The target is a bacterial YgiT-type zinc finger domain-containing protein, or possibly one domain of it: MESCHICGSDKFTEELVNETFEIEGKLILVEGIPAKVCSRCGEITFSSETAENIRLMLNSNQKSQRKIEIDVFAFSA

The starting design is a minibinder of 92 residues: NPEEEDRIARIFAEELRRRAGGPELPGIILEMLEEIEGLPEARAGLFNAFMAAYRILRRGGDVERALEILRRHVRRYYESARRIAERVLRRR

The site includes a target strand carrying E19, T20, F21, E22 and I23, a stretch from G42 to S47, and a helix running from S48 to N59. It offers backbone groups, hydrophobic side chains and charges of both signs. Every structure and outcome here is computed, so each verdict reflects a modelled interface and never an assay. Each candidate is compared with the working design, the best so far. Edited positions always belong to the binder.

We begin with P to A at position 23, in a loop. The starting design has no reliable placement on the target, so we cannot say what the proline touches. The edit is predicted to be harmless, but no help. The binder's position remains uncertain, and the proline stays.

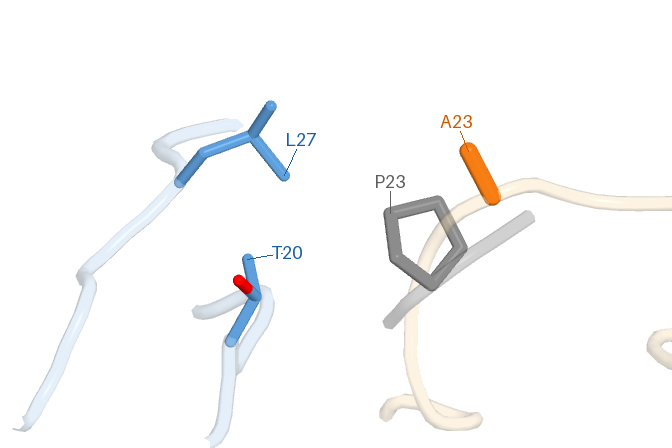
P to A at position 23 near target T20 and L27, with the old side chain gray, the new one orange and target residues blue. In every panel, a dashed line is a polar contact in that particular model; only those that persist from model to model count as bonds in the text.

Next is R to F at position 55, in the binder's third helix, again with no dependable contacts to start from. This candidate ranks worse. It has no settled pose either, so contacts cannot explain the drop.

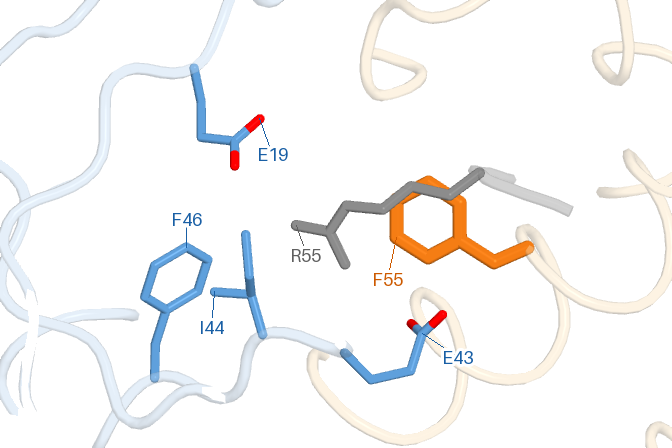
R to F at position 55, with target E19, E43, I44 and F46.

In the second helix, take L to Q at position 33, where the leucine's partners are likewise unknown. The calculation is indifferent. With neither version convincingly docked, we learn little about the position, and the leucine remains.

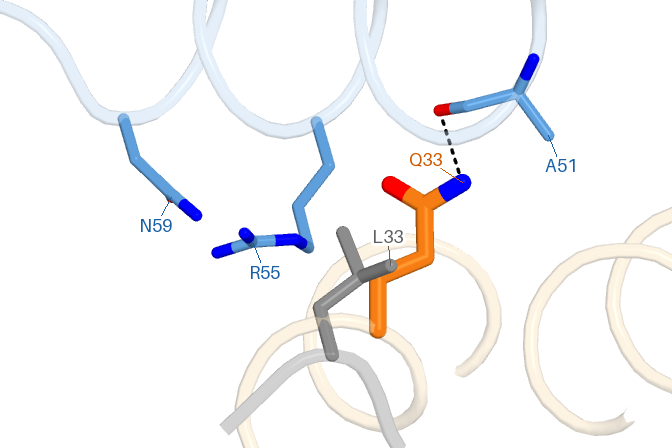
L to Q at position 33, with target A51, R55 and N59.

Back in the loop, we have L to I at position 25, where the leucine has no assignable contacts. This edit is predicted to strengthen binding, and it enters the working design. A credible pose now appears: I25 rests against target F21, and its backbone hydrogen bonds to the backbone of target T20 and E22. Isoleucine branches close to the main chain and favors extended conformations, which may help the loop pair with the target strand.

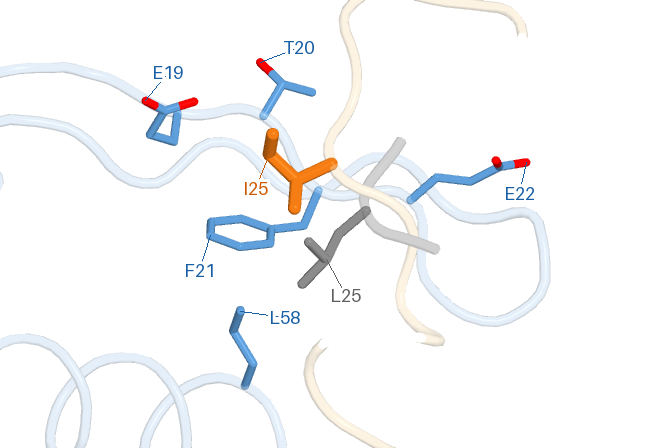
L to I at position 25, with target E19, T20, F21, E22 and L58.

Now consider F to V at position 47, in the third helix, where the ring lies against target F46, A51 and I54. The result is a large predicted loss. The model can no longer place the binder with confidence. Valine is probably too short to fill this hydrophobic patch, and it is also less suited to a helix.

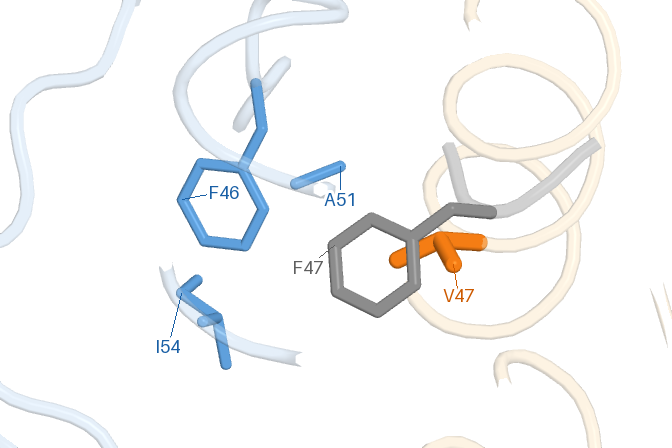
F to V at position 47, with target F46, A51 and I54.

The next candidate carries R to I at position 55. In the working design, this arginine forms salt bridges with target E19 and E43. The edit is predicted to be harmful. The pose becomes uncertain, plausibly because a neutral side chain leaves those acids without their partner.

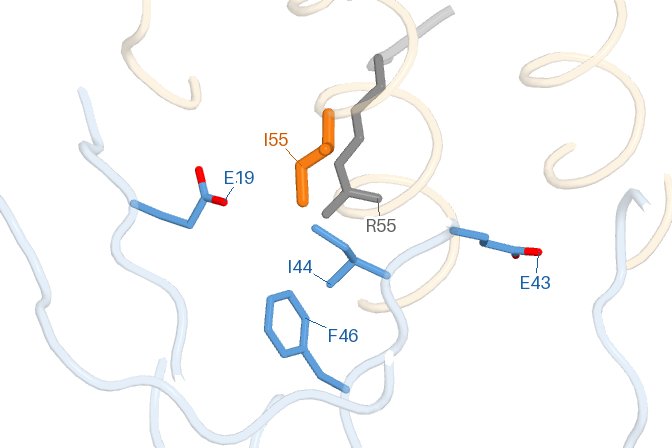
R to I at position 55, with target E19, E43, I44 and F46.

What about R to W at position 55, replacing the same partner of target E19 and E43? The calculation strongly disfavors it, and again no reliable pose emerges. Phenylalanine, isoleucine and tryptophan differ in shape, yet all rank below arginine, which suggests that the positive charge is what matters.

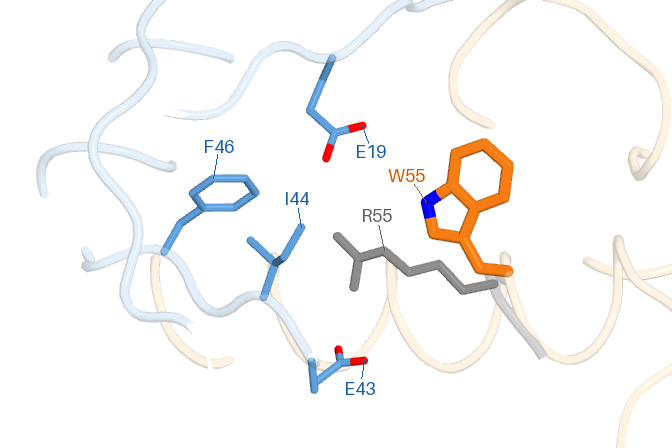
R to W at position 55, laid onto the earlier design's pose, with target E19, E43, I44 and F46.

We turn to E to G at position 24, a loop residue lying against target T20, E22 and L27. This is a predicted gain, and we carry it forward. The glycine only grazes those residues and target F21, but binder P23 now meets target L27, and binder L30 meets target F21. Removing the side chain may let the loop settle closer, while also taking a negative charge away from target E22.

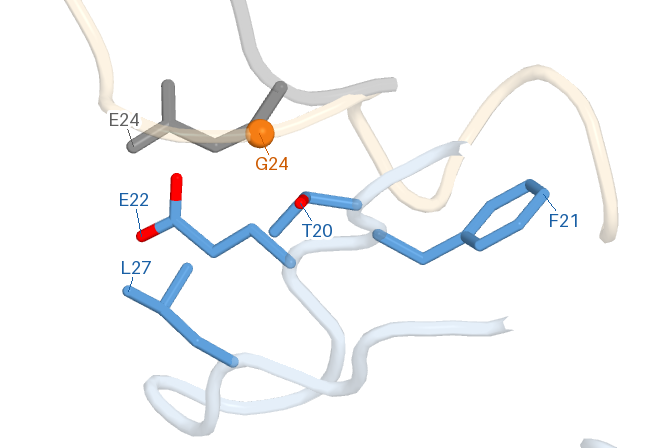
E to G at position 24, with target T20, F21, E22 and L27.

Then comes N to R at position 48. The asparagine, in the third helix, sits against target T45 and F46 and hydrogen bonds to the backbone of F46. This candidate ranks far worse. Its placement is no longer trustworthy. A short amide seems to fit this close approach to the target backbone, where a long, charged arginine may have no room.

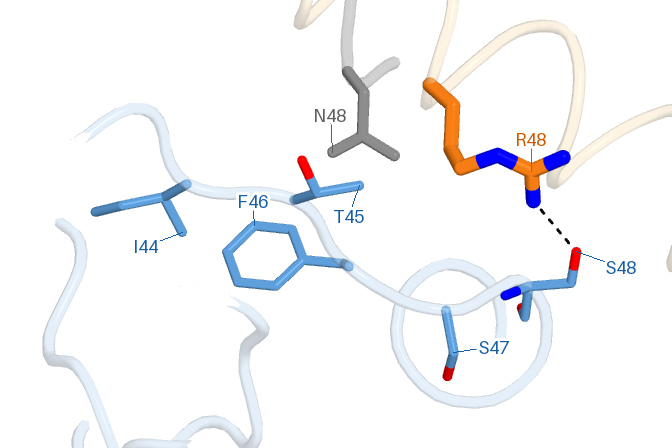
N to R at position 48, with target I44, T45, F46, S47 and S48.

Next door, try F to L at position 47, replacing the ring that covers target F46, A51 and I54. The edit is predicted to be harmless, with no clear gain, so phenylalanine stays. Leucine keeps F46 and A51 but misses I54. Elsewhere, binder E34 picks up target N59 and binder P40 picks up target E52, while I25 loses its side-on contact with target T20. Set beside valine, this suggests that the patch needs hydrophobic reach but not necessarily a ring.

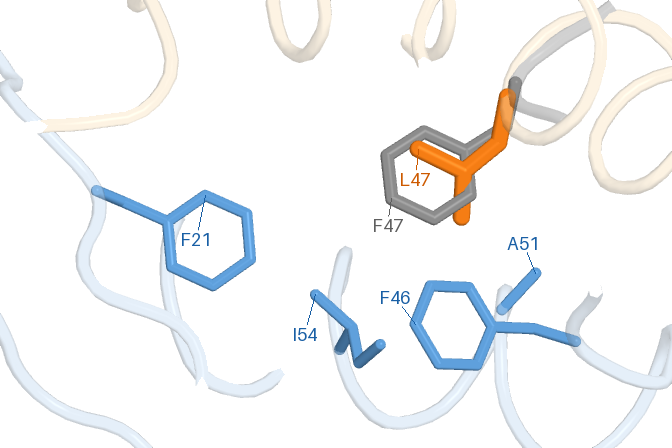
F to L at position 47, with target F21, F46, A51 and I54.

The following candidate combines I to L at position 25 with E to K at position 34. I25 lies along target E19, T20 and F21, with backbone bonds to T20 and E22. E34, in the second helix, forms a salt bridge with the target's own R55 and a hydrogen bond to target N59. Together the edits are predicted to weaken binding. Leucine keeps the backbone bonds but no longer nestles against T20, and lysine loses the salt bridge and merely brushes N59. Putting a positive charge near an arginine is a plausible cost, but leucine also ranked below isoleucine earlier, so either edit could be responsible.

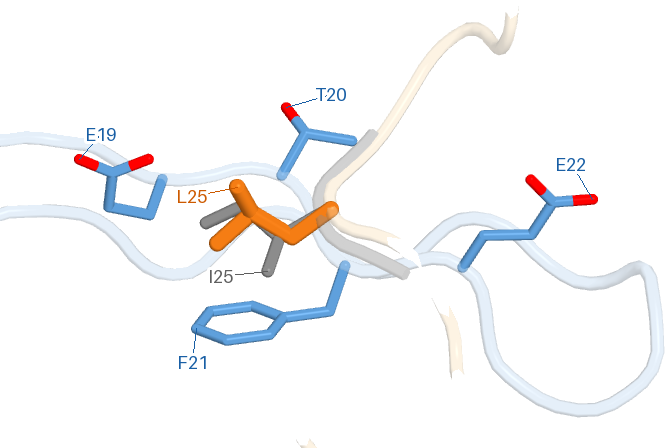
I to L at position 25, with target E19, T20, F21 and E22.

Another pair is G to S at position 24 and E to D at position 34. The glycine skims target T20, F21, E22 and L27, and the glutamate engages target R55 and N59. This combination is disfavored by the calculation. Serine touches T20 and F21 and hydrogen bonds to E22, but binder P23 comes away from target L27, and I25 stops packing against T20. Aspartate keeps the salt bridge but loses N59. A displaced loop or a shortened acid could explain the result, and we cannot separate them.

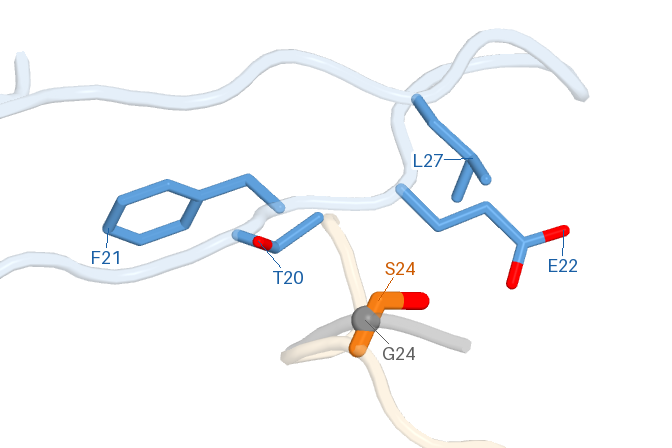
G to S at position 24, with target T20, F21, E22 and L27.

Now take E to K at position 41, in the third helix, where the glutamate makes only a glancing contact with target S48. The ranking hardly moves, and the working design is unchanged. Lysine touches S48 just as lightly, so charge probably matters little at this edge of the interface.

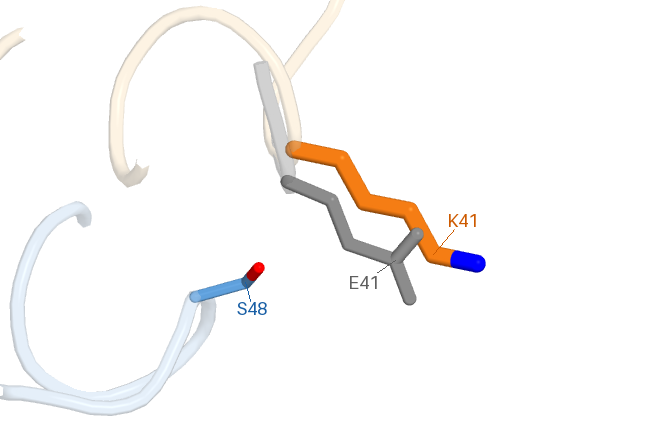
E to K at position 41, with target S48.

In the first helix we have R to A at position 19, a residue with no persistent target contact. The edit is predicted to be helpful, and it joins the working design. Alanine makes no steady contact either. Meanwhile binder L30 loses target F21, and binder R65 loses both its packing and its hydrogen bond to target I6. The contacts do not explain this gain, though an effect on the binder's own fold is possible.

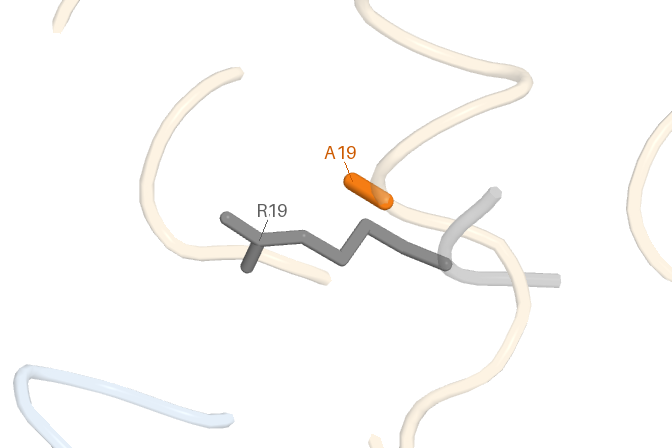
R to A at position 19, with no target residue close enough to draw.

Consider L to F at position 16 together with G to S at position 60, in the first and third helices. Neither original residue is in steady contact with the target. The pair ranks better, and both edits are kept. The new residues also stay off the interface, but other contacts shift. Binder L30 now packs against target I23, and L33 and E34 against target R55. Binder P23 leaves target E22, I69 leaves target I6, and R72 loses its hydrogen bond to the backbone of target H5. The helices may be sitting slightly differently, though neither edit can claim the credit alone.

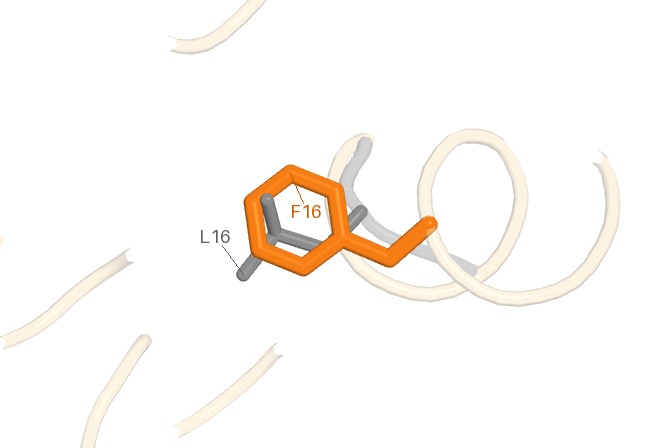
L to F at position 16, with no target residue close enough to draw.

We return to the second helix for L to S at position 33, where the leucine now leans on target R55. The calculation predicts a large loss. Serine hardly reaches that arginine. Binder L30, E34 and P40 also lose their packing against target I23, N59 and E52, respectively, although I69 regains target I6. Leucine's bulk probably helps seat this helix. Glutamine may have looked harmless earlier because there was no settled interface to disturb, or because it is longer than serine.

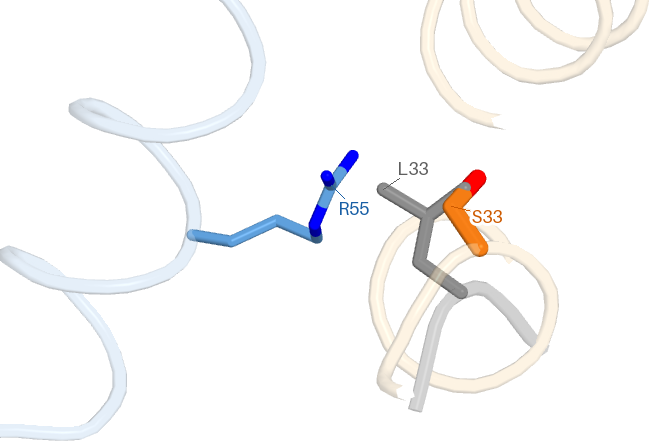
L to S at position 33, with target R55.

The best design overall carries L to F at position 16, R to A at 19, E to G at 24, L to I at 25 and G to S at 60. It ranks far better than the start, and its predicted interface is confident.

Its sequence is: NPEEEDRIARIFAEEFRRAAGGPGIPGIILEMLEEIEGLPEARAGLFNAFMAAYRILRRSGDVERALEILRRHVRRYYESARRIAERVLRRR

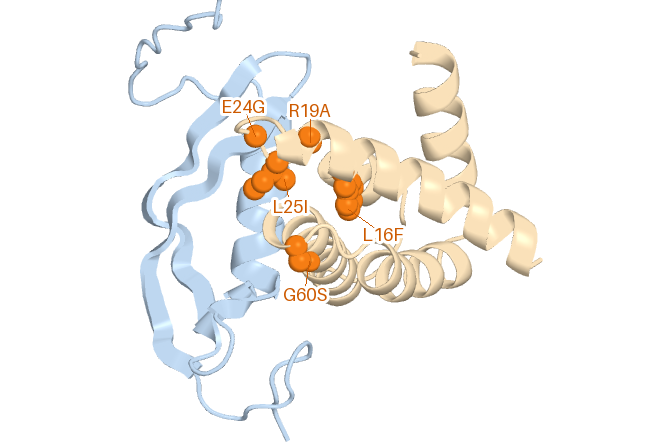
The whole final complex, with the target pale blue, the binder pale orange and side chains that differ from the start as orange spheres.

So what does this target want? Along its strand, the predictions favor a binder loop that pairs backbone to backbone, with I25 bonding to target T20 and E22 and G27 to E22. They prefer isoleucine at 25 and glycine over glutamate at 24. Over target F21, F46, A51 and I54, they favor a sizable hydrophobic residue at 47, either phenylalanine or leucine, with a compact asparagine at 48 bonding to the backbone of target F46.

They also favor matched charges: arginine at binder position 55 for target E19 and E43, and probably glutamate at 34 for target R55 and N59, although 34 is only ever edited alongside another position. Leucine at 33 supplies packing against target R55. Binder L30 against target I23 and L58, and binder R43 paired with target E52, add to the modelled interface but are untested. The predictions argue against shrinking 47 to valine or 33 to serine, putting arginine at 48, or making 55 hydrophobic. Position 41 looks tolerant, and edits away from the interface can improve predicted binding even when the contacts do not show why.